# Reading a nanobody interface through its mutants

The target, an AraC/XylS-type helix-turn-helix protein from Roseobacteraceae (possibly a single domain of it): MHRRIDVAELAALAGLSESWLTRAFKQSLGTTPQRWLTQLRVEAAMGLMTDTPMGLAEIAAAVGFADQAHLTRAFRAAQGETPGAWRKARTRVIASNHGSLVQERP

The starting nanobody: QVQLVEYGGGSVQAGGYLRLSCVASGSISSFVIMGWYRQAPGKERELVASIRALGITNYADSVKGRFTISRDNAKNTVYLQMNSLKPEDTAVYYCAAARLTRDFSIYWGQGTQVTVSS

Backbone model:
């Protein structure tokens, strides 16, 4: 019988222990499991910003944020700057290196 | 709908090596986690290794130091380099990937057999 996965199944796929799950669920009001999901989404968003020309609104939808504002808020909390600023800084580095990409180190 | 296909399984002597590939039918850049699981006869499927979108890896204790997971988004491929193989590594190896759009979705490959002879 096939089912949608939940947070516990996703954590198991990531190799997180049962004790980590127990500690996360004992923290306040589900914010820790939700913070972990948000971190995974921010990581995927960074990959798309590096690997594709997708716009930020399109990226937000692709990784499961409600909208670009939600991505921006979550990204700033995780990375300390907006997604646009983060991406622009990587673009400036690329231009400065004459096409040699920091994201690429390939 | 993304399909995952595993390649690189086979038979090898203990102490040998194999490299598994998991090729996706579409872009893997939006997957938040990809990984390898294995299932030996009579046992439950277990995690071998996982890799997150930015390259953060995790390994089962039984394979640490011997196996390396990596991903190549340009080729839509995830690899498992398996070194110093042991008979205990004999199993069907499955590729898996998770996407966190509005519904959590997991995709599985069909599996590839790895057999390690003593």
């Amino acid at each position: 019988m096939h089912r949608r996965i939940d947070v516990a199944e996703l954590a198991a796929l990531a190799g997180l222990s049962e004790s980590w799950l127990t500690r996360a669920f004992k923290q306040s009001l589900g914010t820790t499991p939700q913070r972990w999901l948000t971190q995974l989404r921010v990581e995927a968003a960074m990959g798309l910003m590096t690997d594709t020309p997708m716009g930020l609104a399109e990226i937000a939808a692709a990784v499961g944020f409600a909208d670009q504002a939600h991505l921006t808020r979550a990204f700033r909390a995780a990375q300390g700057e907006t997604p646009g600023a983060w991406r622009k800084a990587r673009t400036r580095v690329i231009a400065s290196n004459h096409g040699s990409l920091v994201q690429e180190r390939p | 709908q993304v399909q995952l296909v595993e390649y690189g399984g086979g038979s090898v002597q203990a102490g040998g090596y194999l490299r598994l590939s998991c090729v996706a039918s579409g872009s893997i850049s939006s997957f938040v986690i990809m990984g390898w699981y294995r299932q030996a006869p009579g046992k439950e499927r277990e995690l071998v290794a996982s890799i997150r979108a930015l390259g953060i890896t995790n390994y089962a204790d039984s394979v640490k130091g011997r196996f390396t997971i990596s991903r190549d988004n340009a080729k839509n491929t995830v690899y498992l380099q398996m070194n110093s193989l042991k008979p205990e590594d004999t199993a069907v190896y499955y590729c898996a990937a998770a996407r966190l759009t509005r519904d959590f979705s997991i995709y599985w490959g069909q599996g590839t057999q790895v057999t390690v002879s003593s």

The site centred on a helical face of the target, where L10, L13, W36, L40 and L48 offered hydrophobic surface among the charged R41, E43 and D51. All three binder CDRs reached it. Residues are numbered sequentially along each chain, without an antibody numbering scheme.

All structures and binding outcomes here were computed, and no affinity measurement supports them. Each mutant was made from the working design, the best so far, and replaced it only if predicted to be better.

## 1. A53H

The A53H mutant was assessed, and the predicted verdict was inconsequential. In CDR2, alanine had rested against target E43 and A44, while histidine reached A44 and G47. The pose shifted, separating binder L54 from target E43 and binder I106 from target L13. The larger ring apparently traded one set of contacts for another, and A53 stayed.

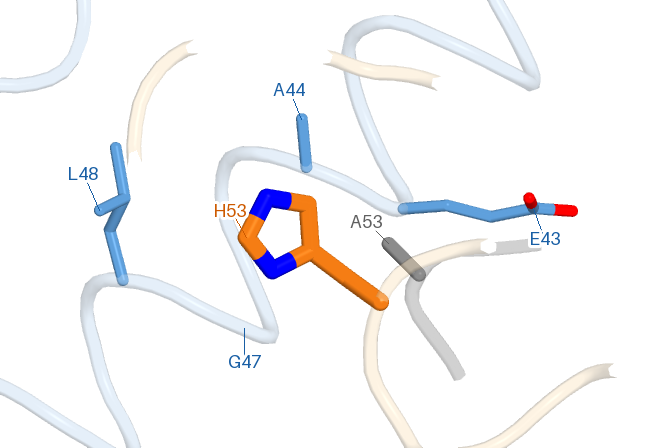
A53H near target E43, A44, G47 and L48, with the old side chain gray, the new one orange and target residues blue. Throughout, dashed lines are the polar contacts of just the one model drawn; the discussion ignores those that don't recur across predictions.

## 2. S29N and R52L

With S29N and R52L, the binder was predicted to bind less avidly. No reliable pose emerged. In CDR1, S29 had touched target L48 and hydrogen-bonded to D51; in CDR2, R52 had lain against target L40 and formed a salt bridge with E43. Leucine cannot supply that charge pair, a plausible cost, though S29N may have contributed.

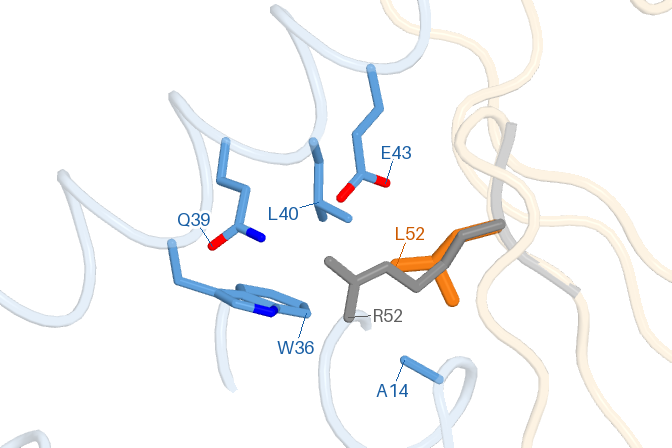
R52L, overlaid on the earlier pose, near target W36, L40 and E43.

## 3. V32A

Were the binder to take on V32A, the computed result would be an improvement in binding. Both side chains at this CDR1 position packed against target L40, and binder I106 lost its contact with target L13. The contacts did not explain the gain, although a methyl group may simply fit more easily beside the helix. V32A entered the working design.

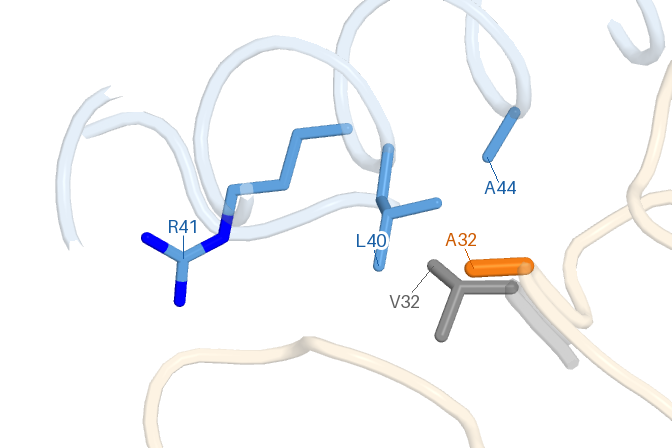
V32A beside target L40, R41 and A44.

## 4. L100S and F104L

Under L100S and F104L, predicted affinity moved sharply downward. The complex could not be modelled with confidence. In CDR3, L100 had nestled among target L10, L37, L40 and R41, with a backbone hydrogen bond to R41, while F104 had touched target I5. Both mutations removed nonpolar bulk, probably leaving hydrophobic target surface poorly covered.

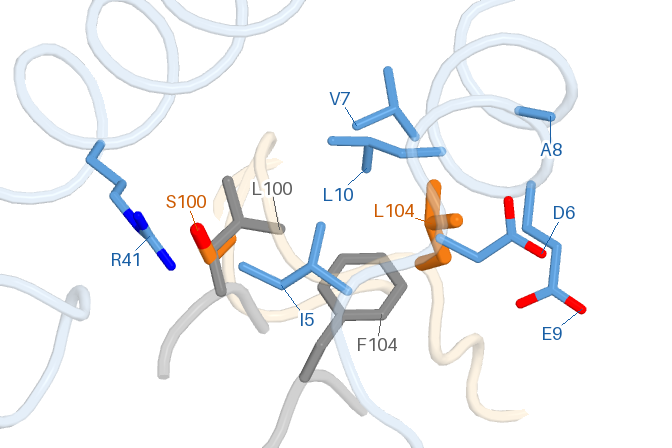
L100S and F104L, overlaid on the earlier pose, near target I5, V7, L10 and R41.

## 5. S29G and L100K

In silico, the affinity of the S29G, L100K mutant fell far below that of the working design. Its placement was uncertain. Glycine removed the hydroxyl that had bonded to target D51. Lysine put a positive charge where binder L100 had met target leucines and R41, probably an unfavorable setting, but the two effects could not be separated.

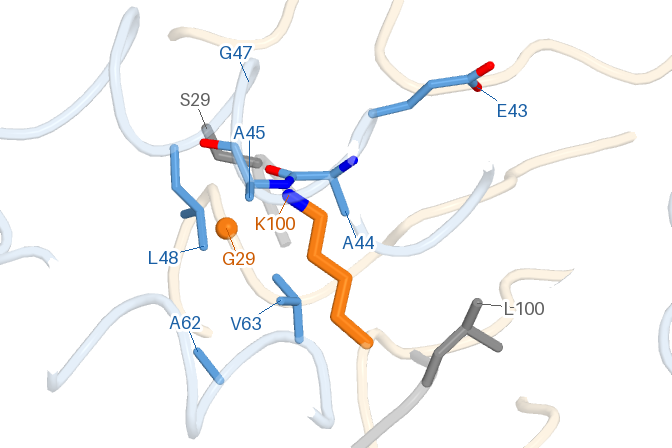
L100K and S29G, overlaid on the earlier pose, near target A44, L48 and V63.

## 6. I33V and R52F

The I33V, R52F mutant was assessed, and the predicted verdict was strongly detrimental. No dependable pose was found. In CDR1, I33 had spanned target L10, L13, A14 and L40, and valine offered one carbon less to cover them. Phenylalanine could not replace the salt bridge from binder R52 to target E43. Either loss could have mattered.

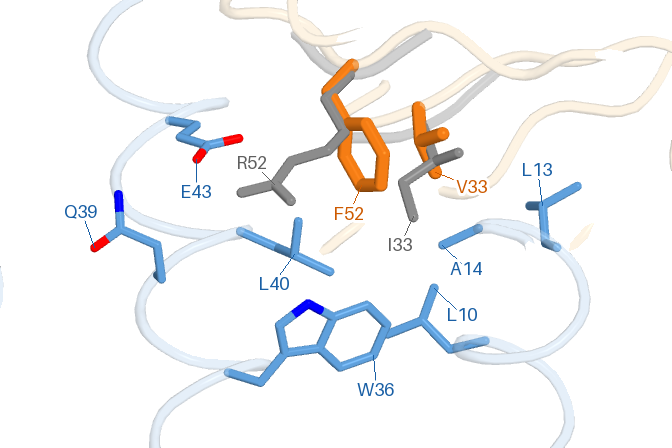
R52F and I33V, overlaid on the earlier pose, near target L10, L13, L40 and E43.

## 7. I56V and L100E

With I56V and L100E, the binder was expected to bind far less avidly. Again the pose was unresolved. I56 in CDR2 had only grazed target E43, making the loss of binder L100 the likelier cause. Glutamate might in principle pair with target R41, but burying a carboxylate among leucines carries a steep desolvation cost.

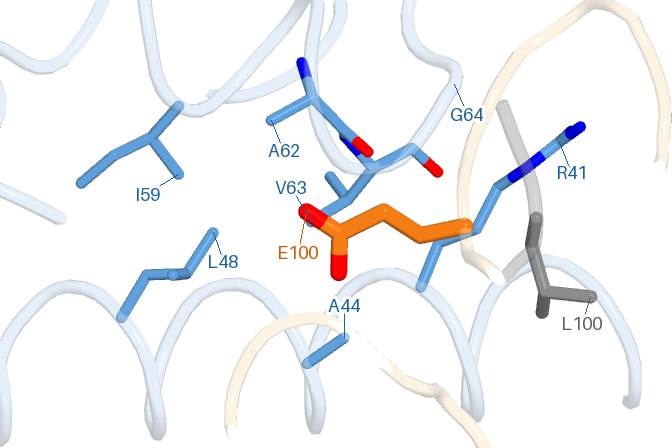
L100E, overlaid on the earlier pose, near target R41, A44 and V63.

## 8. S30L and T101G

Were the binder to take on S30L and T101G, the predicted result would be a large improvement in binding. CDR1 position 30 still met target L48, now with a matching hydrophobic side chain. In CDR3, glycine, like threonine, only brushed target R41 and A61 through G64. Binder A32 lost its packing on target L40, binder A53 that on E43, and binder L100 its backbone bond to R41.

Better leucine packing or a freer CDR3 backbone might have outweighed these losses, but neither mutation was tested alone. Both were carried forward.

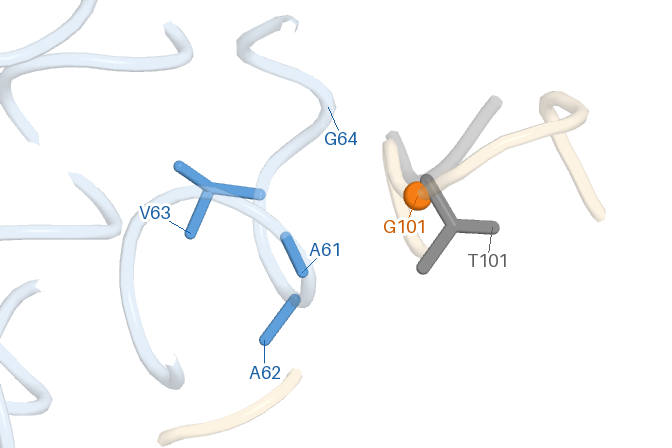
T101G beside target A61, A62, V63 and G64.

## 9. A32G and R52K

Under A32G and R52K, computed affinity moved steeply downward. Lysine preserved both the packing on target L40 and the salt bridge to E43, while position 32 remained at the fringe of target A44. Binder F104 gained a contact with target R41, and binder I106 lost one with R3. These changes hardly explained the drop. Glycine may have loosened CDR1, or lysine may have imitated arginine's flat, multiply bonding head poorly.

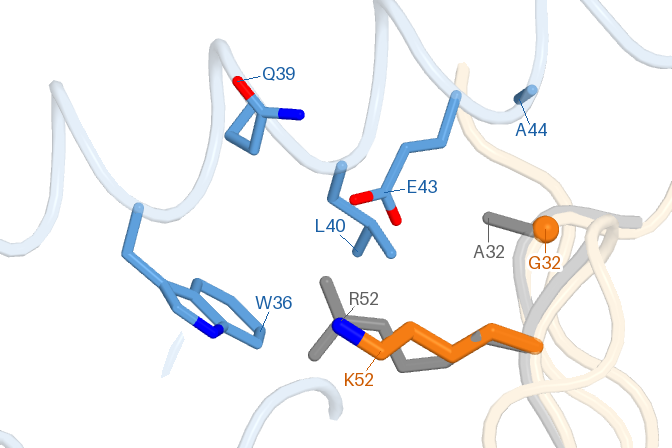
R52K and A32G near target L40, E43 and A44.

## 10. S29V and L30V

In silico, the affinity of the S29V, L30V mutant declined greatly relative to the working design. Binder V30 still touched target L48, but V29 made no lasting contact. Target D51 lost its hydrogen bonds from both binder S29 and N73, and binder S50 lost its bond to the target L13 backbone. New bonds from binder Y37 and N58 to the backbone of target L13 and A14, respectively, evidently did not compensate.

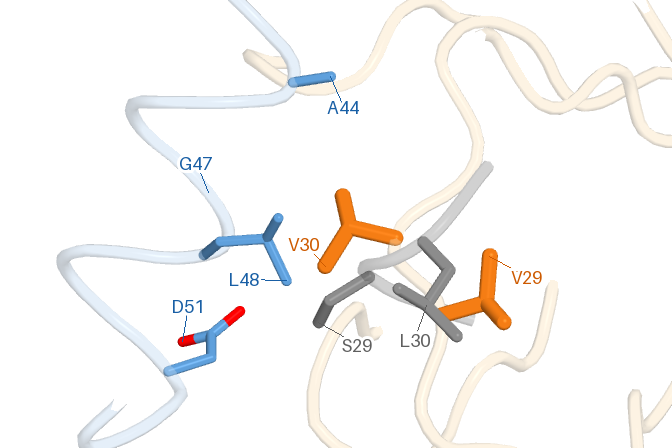
L30V and S29V near target L48 and D51.

## 11. A53M and F104W

The A53M, F104W mutant was assessed, and the computed verdict was heavily detrimental. Methionine reached target A44 and G47, as histidine had. Binder F104 had by now been packing against target I5, D6, V7, L10 and L37, with a backbone hydrogen bond to I5. Tryptophan kept only the I5 and L10 packing, and binder S29 lost its bond to target D51. The larger ring was the likelier culprit.

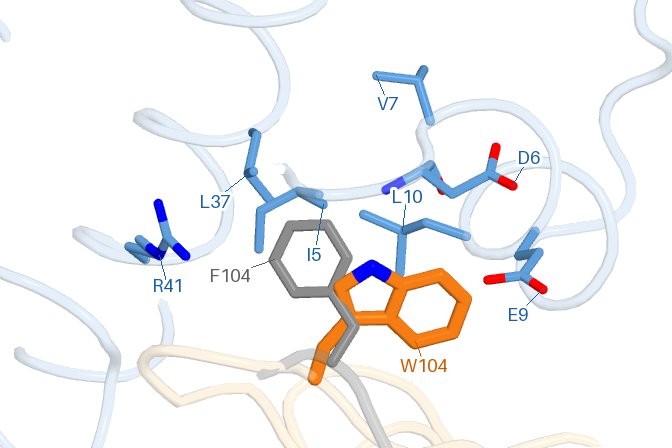
F104W near target I5, V7, L10 and L37.

## 12. F104W

With F104W alone, the binder was predicted to bind much less avidly. Tryptophan retained target D6, V7, L10 and L37 but lost both the packing and the backbone bond with I5. This mutation therefore sufficed for a large loss without A53M. The indole probably could not occupy the pocket while keeping the two backbones paired.

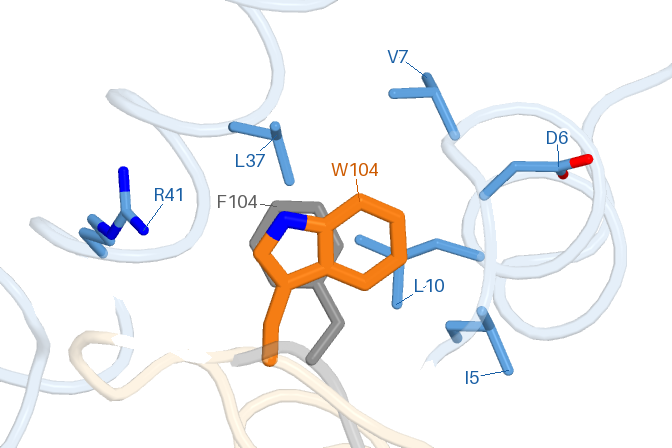
F104W among target I5, D6, V7, L10 and L37.

## 13. F104Y and S105Y

Were the binder to take on F104Y and S105Y, the modelled result would be a major loss of binding. Y104 kept the backbone bond to target I5 but left V7 and L10, while Y105 packed against target R3 and R4, which serine had only skimmed. The pose shifted, and binder S29 lost its bond to target D51. A hydroxyl may have suited the nonpolar pocket poorly, or the second ring may have displaced CDR3.

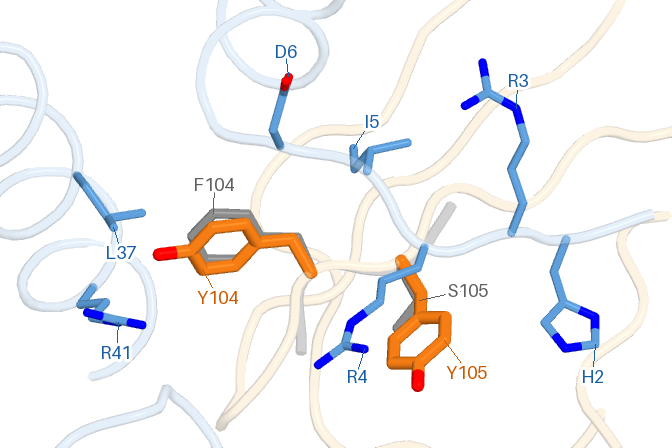
F104Y and S105Y near target R3, R4, I5 and L37.

## 14. S105T and I106L

Under S105T and I106L, predicted affinity moved upward. In CDR3, threonine packed against target H2. Leucine gave up isoleucine's packing on target R3 but kept the backbone bond to it and the contact with I5. Binder W108 gained target M1 and H2, and binder A32 regained L40. The pair seemed to seat the binder better along the target's N-terminal strand, and both joined the working design.

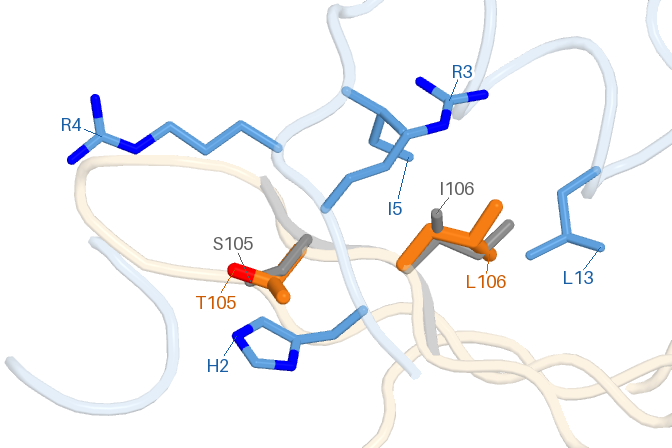
I106L and S105T near target H2, R3, R4 and I5.

## 15. S50G and L100F

In silico, the S50G, L100F mutant's affinity dropped far below the working design's. Glycine in CDR2 lost serine's hydrogen bond to the target L13 backbone. Phenylalanine touched the same target residues as leucine (L10, L40, R41 and V63), but binder I33 lost target L40 and binder F104 lost V7. Crowding by the ring, the missing bond, or both could have been responsible.

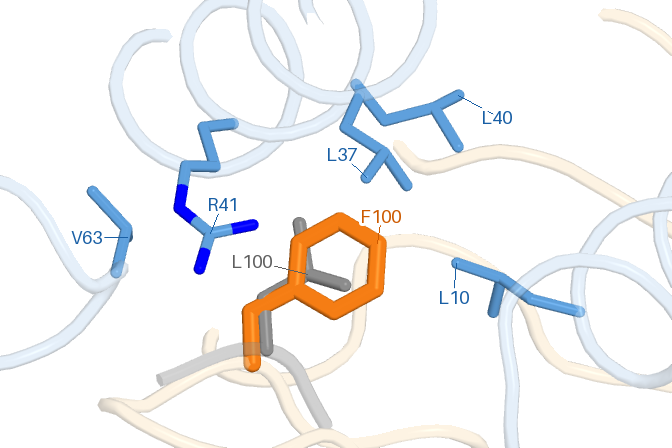
L100F among target L10, L37, L40, R41 and V63.

## 16. S29A and I33L

The S29A, I33L mutant was assessed, and the predicted verdict was detrimental. Binder S29 by now only brushed target L48, and alanine was similarly peripheral. L33 kept target L10, L13 and A14 but lost L40, as did binder A32. Binder L100 exchanged target V63 for L37. Isoleucine's branching may have covered L40 better, though S29A could not be excluded.

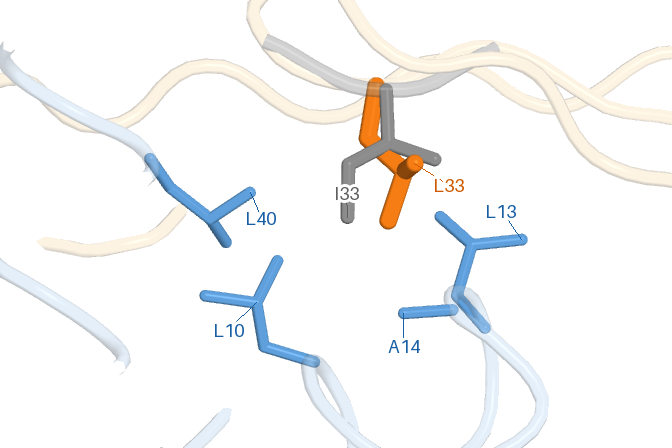
I33L near target L10, L13, A14 and L40.

## 17. A53S and L100I

With A53S and L100I, the binder was expected to bind about as before. Serine, like alanine, made only glancing contact with target E43 and A44. Isoleucine kept target L10, L40 and R41 and lost V63. An aliphatic side chain of the same size seemed acceptable here, but the working design stayed unchanged.

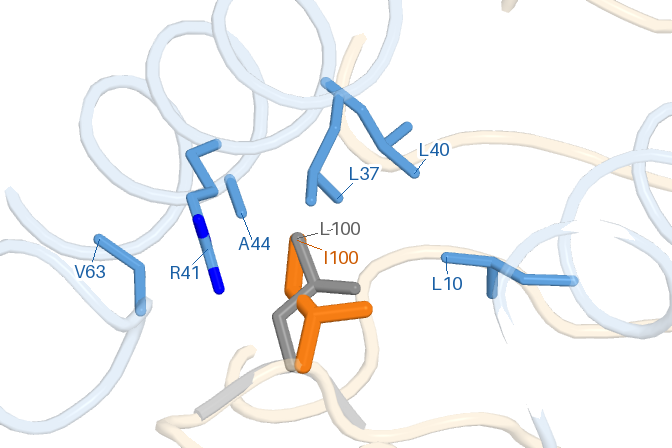
L100I near target L10, L40, R41 and V63.

## The final design and the target's preferences

The best design was mutant 14, which carried S30L, V32A, T101G, S105T and I106L. Its modelled interface was confident, and it was predicted to bind far better than the start.

Its sequence: QVQLVEYGGGSVQAGGYLRLSCVASGSISLFAIMGWYRQAPGKERELVASIRALGITNYADSVKGRFTISRDNAKNTVYLQMNSLKPEDTAVYYCAAARLGRDFTLYWGQGTQVTVSS

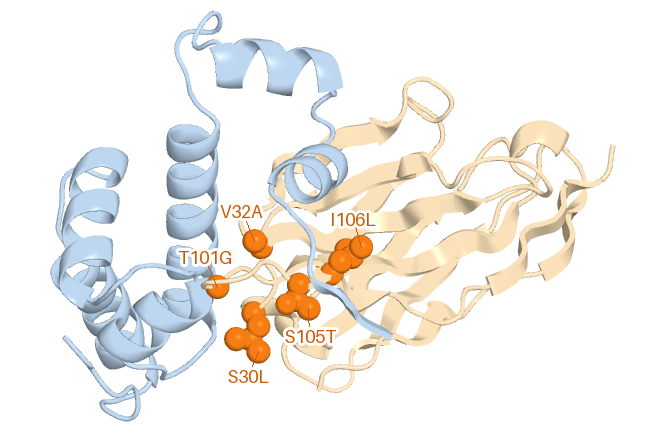
The whole final complex, with the target pale blue, the binder pale orange and the side chains that differ from the start as orange spheres.

The predictions favored a closely fitted hydrophobic core: binder I33 across target L10, L13, A14 and L40, leucine or isoleucine at binder position 100, and binder F104 against target I5, V7, L10 and L37. Binder F104, L106 and W108 also paired their backbones with target I5, R3 and M1, with binder T105 against target H2.

Around this core, they favored a small alanine at binder position 32 and, as a pair, binder L30 on target L48 with G101 in CDR3. The polar links in the final model ran from binder R52 to target E43, D103 to R4, S50 to the L13 backbone and N73 to D51. Binder position 53 tolerated histidine or serine.

The predictions argued most directly against tryptophan at binder position 104. Mutants with a polar, charged or aromatic residue at binder position 100, or any tested replacement of binder S29, I33 or R52, also fared worse, though each carried a second mutation. Overall, the models favored side chains matched in size and shape to this surface over added hydrophobic bulk in the core.